Student: The target is a TonB C-terminal domain-containing protein from Algoriphagus.

Target sequence: MKKLASFSFLLIFICYSSFAQSNSPVKEMNMFLSKNVKYPKEARLNEETGNITLSITFDEAGYPVGEPQIYGGDKSLSEEVLRTFDLLKANWNPEFLDGKTPGEEYLMNFEFHLQKGKDLVSNPLEKYKKEKPVDPLVKLNKEIEKNPFASKLYMDRAEYFAMIGENWKSKLDYNQAKFLKDQEITNIVIVGYGPINSPKSL

Starting minibinder: MTLREALREVLRRIYLELLPELLATGEPAEADVIVDITVDGETHTVDIFAYIEIPEDDPDSIFVKFITEKKKLN

A model of the two together, with the target as the first chain:
């Protein structure tokens, strides 16, 4: 008994010590978000994707107050984003602001993507990066109209304007993207992949 | 490192470390990838937290989640 009980106690103590020493508050927030955010089944079945942005007001002590404003996404994605934020709010730590001035309004961004096709695991970041020919400007303008607070949309449009020689429009969009990025507490990307036992995915 | 090289390292971690662990255990797996990305001559240190799981409501699917954050000492 004594040797086995001591071994079990030591393992429990080691786990607690490692956890207590290993993570900054911002890292703890990001781990919490990653573990709790889900891609809703209804959204996956309806092929709903996109950027959903929360605007959150904080009091002078660094705690969220009131209801956040939400931009972008269909009902299913918006409800999941709000559900996840409610969980985070219940476990809020003012240090999650990471030195940002309390008493201000800040952003949280959620990007939902689906990977369809025959491959179980593909490069999930490749389609997220704009290394290929840029998308049509009409699409970017429409997406920005639906969600004017997603930094990535402005960065994508800035890259498009640079490619076509519209250098001042590119600089304006780049500055907007940087400003919005600086207002983000965090940005999480969720990619849903199809069945893992598909013969083509191997 | 370039942006392309950083993406390749994240992908390597997913394929070689996280996915096998997930498939073997059925439990979520996670990793940090800290990379220096050079864009237009300017170098940025970023921490990419990757998390992979099989969702309870669709065991035939895999969720891959990423968060990037600026490395400490801003």
């Amino acid at each position: 008994m004594k040797k086995l009980a001591s071994f079990s106690f030591l393992l429990i103590f080691i786990c607690y010590s490692s956890f207590a020493q290993s993570n900054s508050p911002v890292k703890e927030m990001n781990m919490f978000l990653s573990k709790n955010v889900k891609y809703p089944k209804e959204a996956r079945l309806n092929e709903e994707t996109g950027n959903i942005t929360l605007s959150i007001t904080f009091d002078e002590a660094g705690y969220p107050v009131g209801e956040p404003q939400i931009y972008g996404g269909d009902k299913s994605l918006s409800e999941e984003v709000l559900r996840t934020f409610d969980l985070l709010k219940a476990n809020w730590n003012p240090e999650f602001l990471d030195g940002k001035t309390p008493g201000e309004e800040y952003l949280m961004n959620f990007e939902f993507h689906l990977q369809k096709g025959k491959d179980l695991v593909s490069n999930p970041l490749e389609k997220y990066k704009k290394e290929k020919p840029v998308d049509p400007l009409v699409k970017l303008n429409k997406e920005i109209e639906k969600n004017p607070f997603a930094s990535k949309l402005y960065m994508d449009r800035a890259e498009y304007f640079a490619m076509i020689g519209e250098n001042w429009k590119s600089k304006l969009d780049y500055n907007q993207a940087k400003f919005l990025k600086d207002q983000e507490i965090t940005n999480i990307v969720i990619v849903g992949y199809g069945p893992i036992n598909s013969p083509k995915s191997l | 490192m370039t942006l392309r090289e950083a993406l390749r390292e994240v992908l390597r971690r997913i394929y070689l470390e996280l996915l096998p662990e997930l498939l073997a255990t059925g439990e979520p797996a996670e990793a940090d990838v800290i990379v220096d990305i050079t864009v237009d001559g300017e170098t940025h240190t970023v921490d990419i937290f990757a998390y992979i799981e099989i969702p309870e409501d669709d065991p035939d699917s895999i969720f891959v989640k990423f968060i990037t954050e600026k490395k400490k000492l801003n």

All structures and outcomes here are computed predictions about the binding interface, not measurements.

What happens with p.Asp60Lys?

Tutor: In a binder loop, Asp60 rests against target Pro195 and forms a backbone hydrogen bond with target Ile196. The variant comes out far behind in the prediction. It has no reliable pose, so contacts cannot explain why, though reversing the charge may disturb the loop. The starting sequence remains the working design.

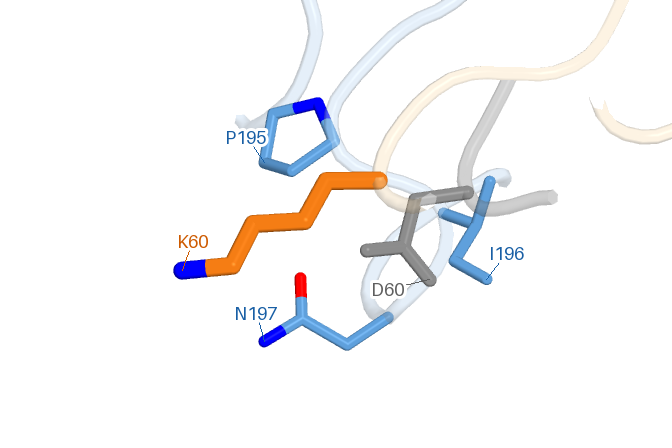
Binder p.Asp60Lys, old side chain gray and new orange, with target Pro195, Ile196 and Asn197 in blue. Throughout, dashed lines are the polar contacts of just the one model drawn; a bond that most other predictions lack is treated as absent in the text.

Student: And p.Ile67Asn?

Tutor: Ile67, on the binder's third strand, touches target Asn30 and Ile188. This round ranks far higher and becomes the working design. Asparagine keeps the Asn30 contact and the pose shifts: binder Thr68 pairs with the backbone of target Asn187, while binder Glu30 and Phe49 reach target Lys35. A small polar side chain probably suits this partly polar spot.

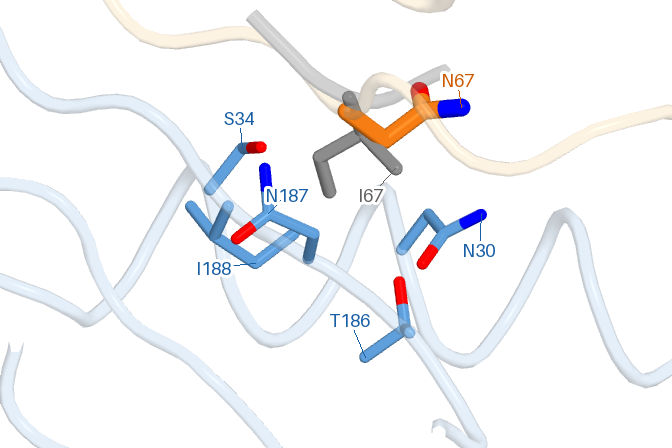
Binder p.Ile67Asn with target Asn30, Thr186, Asn187 and Ile188.

Student: What about p.Glu30Asn, p.Asp32Asn and p.Lys65Arg together?

Tutor: Binder Glu30 and Asp32 form salt bridges with target Lys35 and Lys27, respectively. Binder Lys65 touches target Ser34, Val37 and Ile190, close to the like charge of target Lys38. The combination ranks far lower and cannot be placed with confidence. Removing acids that face lysines is a plausible cause, but arginine may contribute.

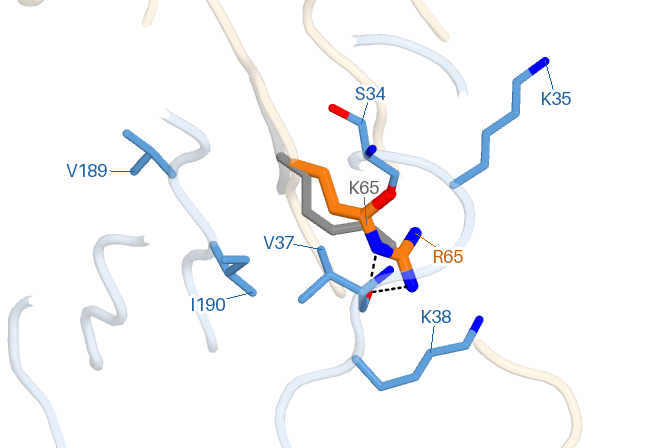
Binder p.Lys65Arg with target Ser34, Val37, Lys38 and Ile190.

Student: How do p.Leu7Val, p.Leu11Ala and p.Asp32Arg fare?

Tutor: On the binder's helix, Leu7 touches target Leu125, and Leu11 touches target Asn123 and Pro124. Binder Asp32 pairs with target Lys27. The prediction puts this variant far behind. In a shifted pose, valine has no steady partner, alanine meets Leu125, and arginine brings positive charge beside Lys27. Repulsion and thinner helix packing could both matter.

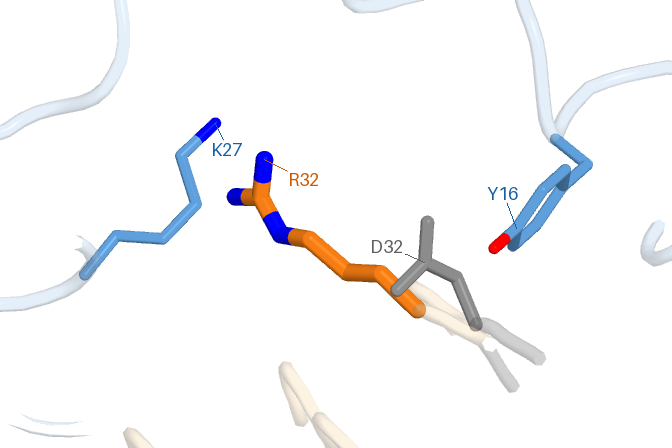
Binder p.Asp32Arg with target Tyr16 and Lys27.

Student: And p.Glu30Gln, p.Asp47Gln and p.Ile62Gln?

Tutor: Binder Glu30 pairs with target Lys35, binder Asp47 grazes target Lys27, and binder Ile62 bonds backbone to backbone with target Tyr193. This set ranks far lower, with no trustworthy pose. Losing negative charge or a hydrophobic strand residue might be responsible. The working design still carries only p.Ile67Asn.

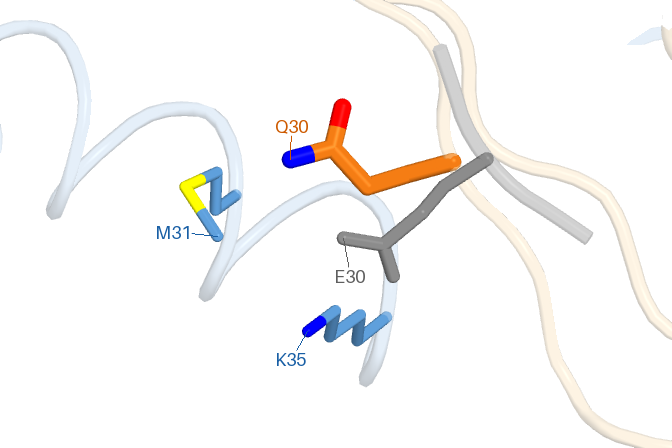
Binder p.Glu30Gln, laid onto the earlier design's pose, with target Met31 and Lys35.

Student: What comes of p.Arg12Asp, p.Glu53Asp and p.Lys65Met?

Tutor: Binder Arg12, on the helix, has no steady partner, and binder Glu53 forms a salt bridge with target Lys38. Binder Lys65 sits near that lysine, hydrogen bonding to the target backbone at Ser34 and Val37. The variant comes out ahead, and all three substitutions join the working design.

The pose shifts. Binder Asp12 hydrogen bonds to target Asn123 and the backbone of target Leu125, and binder Arg4 reaches target Met155 and Asp156. Binder Asp53 loses the salt bridge, while binder Met65 lies against target Ser34 and Ile190. Anchoring the helix and relieving repulsion may both help, but no substitution can be credited alone.

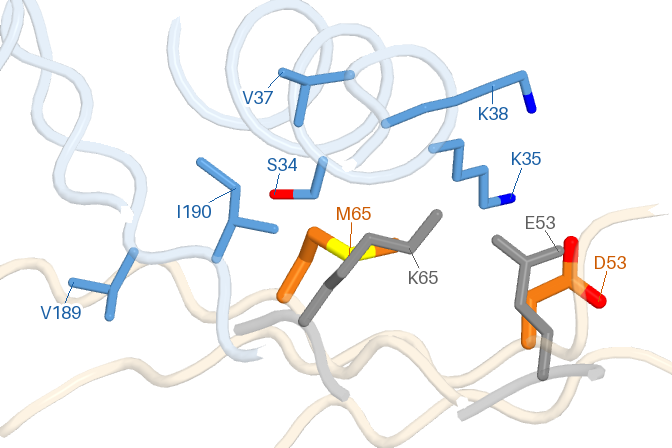
Binder p.Lys65Met and p.Glu53Asp with target Ser34, Lys38 and Ile190.

Student: What about p.Ala6Leu, p.Asp12Asn and p.Leu16Gln?

Tutor: All lie on the binder's helix, where Ala6 has no lasting contact, Asp12 holds the target loop from Asn123 to Leu125, and Leu16 touches target Val121. Together they rank far lower. The binder moves, and none of the new residues keeps a steady contact, suggesting that the helix loses its hold on this loop.

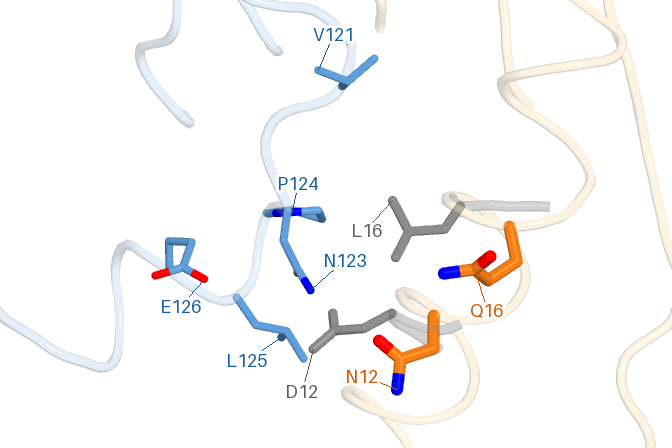
Binder p.Asp12Asn and p.Leu16Gln with target Val121, Asn123, Pro124 and Leu125.

Student: How does p.Phe66Glu do?

Tutor: Phe66, on the binder's third strand, touches target Pro124 and Val189 and pairs with the latter's backbone. Glutamate comes out far behind. The Val189 contacts survive, but both this position and binder Asp12 lose their packing against Pro124. A charged side chain seems a poor replacement for a ring between nonpolar residues.

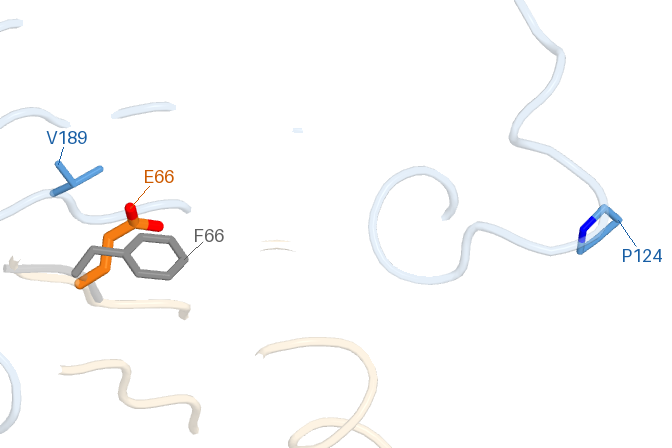
Binder p.Phe66Glu with target Pro124 and Val189.

Student: And p.Ile62Val?

Tutor: Binder Ile62 now nestles against target Leu120 and Ile196, with its backbone bonded to target Tyr193. Valine ranks far lower. It keeps Tyr193 and Ile196 but loses Leu120, and the helix sheds contacts as the pose shifts. Isoleucine's extra carbon may be needed to span these target segments.

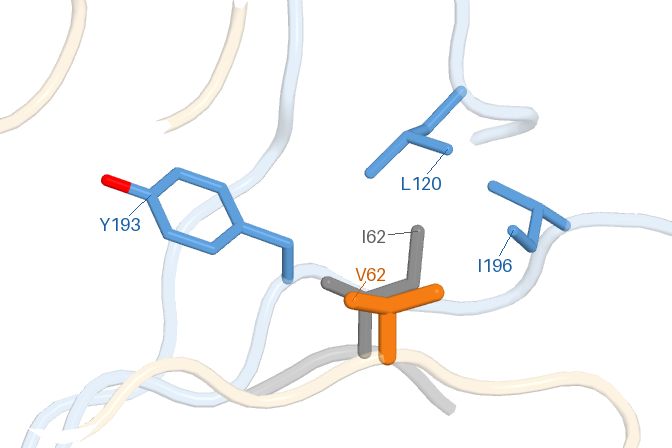
Binder p.Ile62Val with target Leu120, Tyr193 and Ile196.

Student: What do p.Tyr15Thr, p.Leu19Tyr and p.Asp32Asn do?

Tutor: Binder Tyr15 hydrogen bonds to the backbone of target Leu120 and touches target Pro124 and Tyr193. Binder Leu19 also meets Leu120, and binder Asp32 pairs with target Lys27. This round comes out behind. Threonine retains only Tyr193, the new tyrosine still meets Leu120, and asparagine merely brushes Lys27. Losing either the ring at binder position 15 or the salt bridge could account for it.

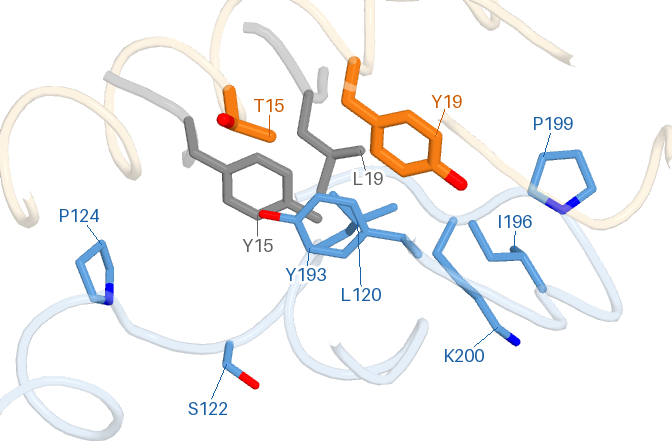
Binder p.Tyr15Thr and p.Leu19Tyr with target Leu120, Pro124 and Tyr193.

Student: And p.Asp32Asn alone?

Tutor: This isolates the acid on the binder's first strand that pairs with target Lys27. It ranks lower. Asparagine hardly contacts the lysine, and the pose shifts. Since the side chains are similar in size, the charge is probably what counts.

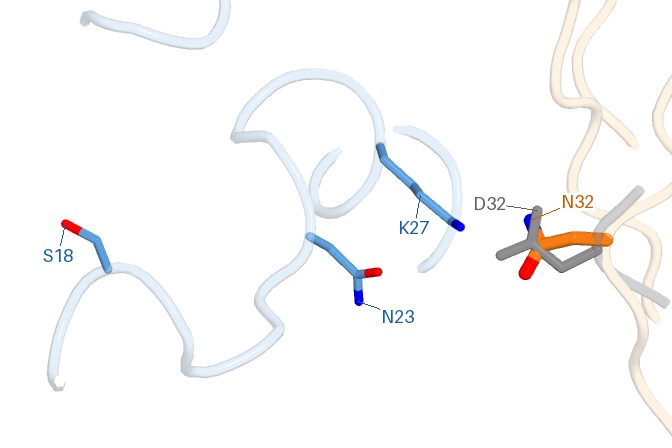
Binder p.Asp32Asn with target Ser18, Asn23 and Lys27.

Student: How about p.Asp53Glu, p.Ile62Val and p.Phe66Glu?

Tutor: Binder Asp53 has no steady partner, binder Ile62 touches target Leu120 and Ile196, and binder Phe66 touches target Pro124 and Val189. The trio falls far behind in the prediction. Binder Glu53 regains the salt bridge to target Lys38, but the other positions lose Leu120 and Pro124. That bridge apparently cannot offset two substitutions that each rank far lower alone.

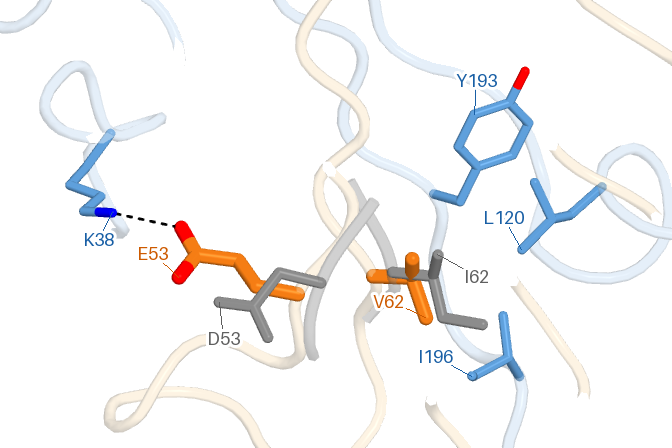
Binder p.Ile62Val and p.Asp53Glu with target Lys38, Leu120, Tyr193 and Ile196.

Student: What happens with p.Thr68Val?

Tutor: In the current working design, Thr68 on the third strand has no stable target contact. The variant ranks lower. Valine has none either, so local contacts do not explain the result. The effect may be indirect, since the pose shifts and binder Asp12 loses packing against target Asn123 and Pro124.

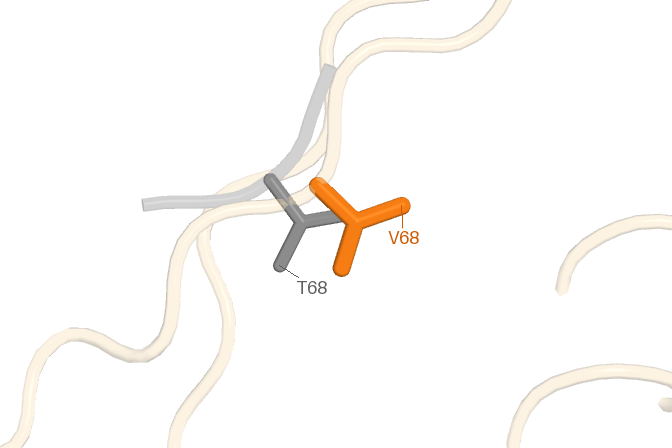
Binder p.Thr68Val, with no target residue near enough to draw.

Student: And p.Met65Leu?

Tutor: Binder Met65 lies against target Ser34 and Ile190. Leucine comes out far behind. It keeps both and adds target Val37, yet binder Arg4 and Asp12 lose packing elsewhere. Perhaps branched leucine fits less easily than flexible methionine, though the nearby contacts show no clear cause.

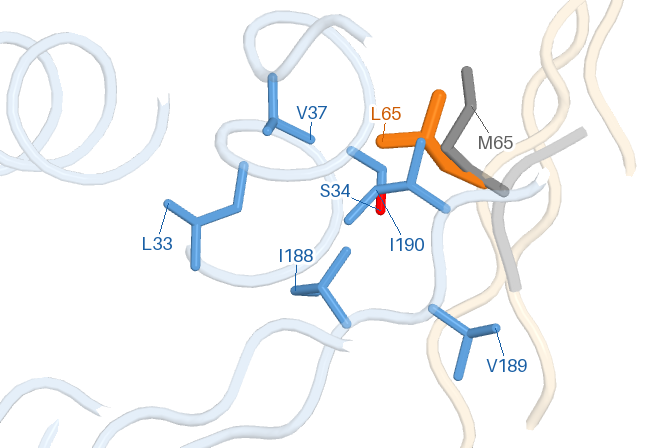
Binder p.Met65Leu with target Ser34, Val37 and Ile190.

Student: What about p.Leu11Phe, p.Asp12Leu and p.Phe49Asp?

Tutor: Binder Leu11 touches target Leu125, and binder Asp12 hydrogen bonds to the same loop. Phe49, on the binder's second strand, covers target Met31, Ser34 and Lys35. This variant ranks far lower and lacks a dependable pose. Added bulk, lost hydrogen bonds and an acid replacing a packed ring are all possible causes.

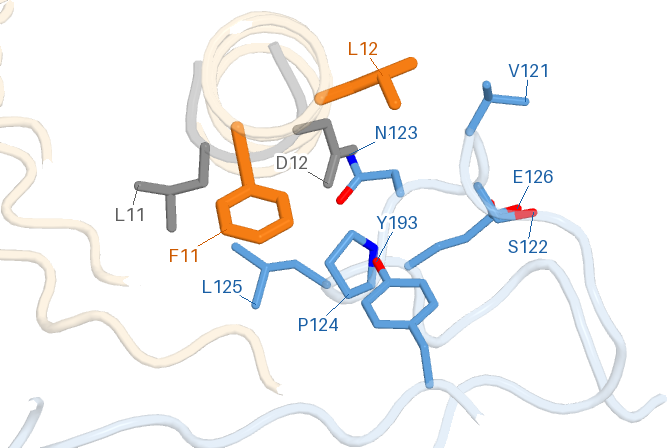
Binder p.Asp12Leu and p.Leu11Phe with target Asn123, Pro124 and Leu125.

Student: How do p.Tyr15Phe, p.Thr38Pro and p.Asn67Val fare?

Tutor: Binder Tyr15 bonds to the backbone of target Leu120, while binder Thr38 has no steady partner. Binder Asn67 now hydrogen bonds to target Asn30, Thr186 and the Asn187 backbone. The prediction places this set far behind. In a shifted pose, phenylalanine touches target Tyr193 and Ile196, and valine touches target Val189, both without the old hydrogen bonds. That loss may matter, and proline, which finds no partner, could distort the binder's first strand.

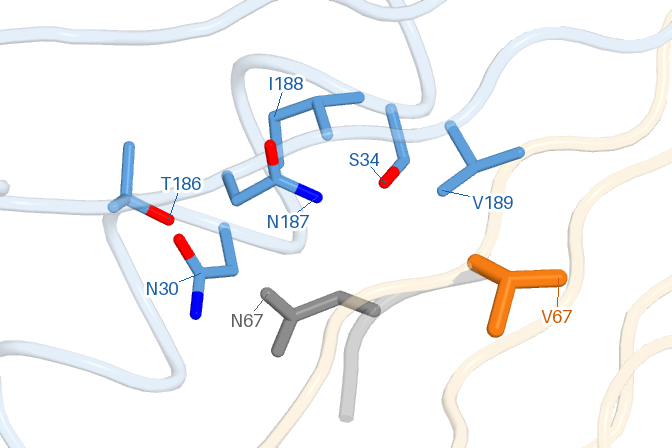
Binder p.Asn67Val with target Asn30, Thr186, Asn187 and Val189.

Student: And p.Leu19Tyr alone?

Tutor: Leu19, on the binder's helix, rests on target Leu120. Tyrosine ranks lower. It meets target Pro195 and Ile196 instead, bonding to the latter's backbone, while binder Arg4 loses its salt bridge with target Glu159. The pose shifts in both variants carrying this tyrosine, so the larger ring may seat the helix less well.

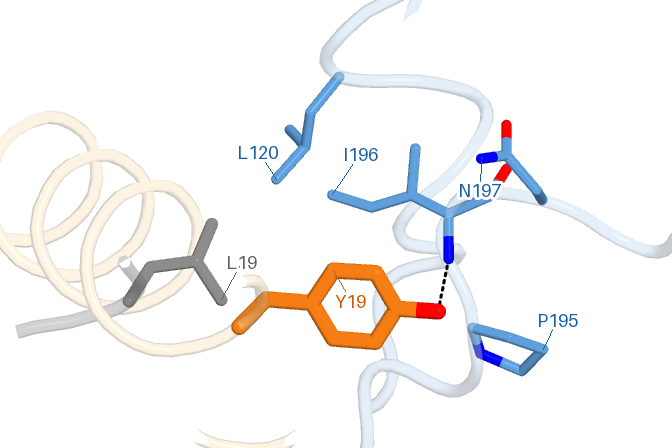
Binder p.Leu19Tyr with target Leu120, Pro195 and Ile196.

Student: Which design is best overall?

Tutor: The working design carrying p.Arg12Asp, p.Glu53Asp, p.Lys65Met and p.Ile67Asn. It ranks far higher than the start, and its interface is predicted with confidence.

Its sequence: MTLREALREVLDRIYLELLPELLATGEPAEADVIVDITVDGETHTVDIFAYIDIPEDDPDSIFVMFNTEKKKLN

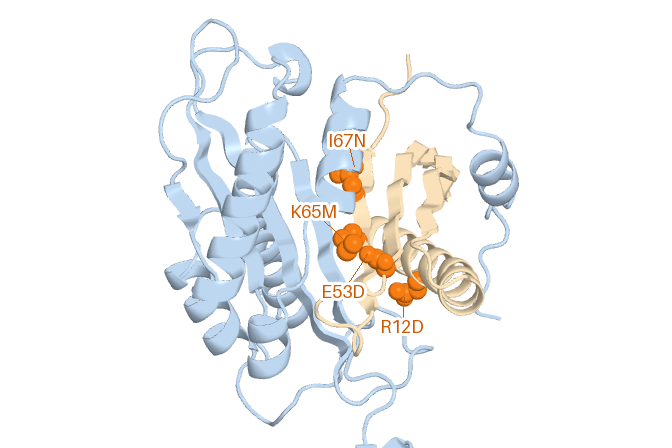
The whole final complex, with the target pale blue, the binder pale orange and side chains that differ from the start as orange spheres.

Student: What does this target want from a binder?

Tutor: The predictions favor a binder strand that pairs with the target backbone from Val189 to Tyr193 and carries closely fitting hydrophobic side chains: Ile62, Met65 and Phe66. At binder position 67 they favor polar asparagine, facing target Asn30 and Thr186, the only gain traced to a single substitution.

Against the target helix bearing Lys27 and Lys35, they favor binder Asp32 and probably Glu30 and Phe49, which are changed only in combinations. Along the target loop from Leu120 to Leu125, they favor binder Leu19 and, again on combined evidence, hydrogen bonds from binder Asp12 and Tyr15.

In the binder, the predictions argue against lysine at 60, removing the negative charge at 32, glutamate at 66 and tyrosine at 19. Even conservative changes, such as valine at 62 or 68 and leucine at 65, rank lower and come with lost contacts on the binder's helix, so each substitution is best judged across the whole interface.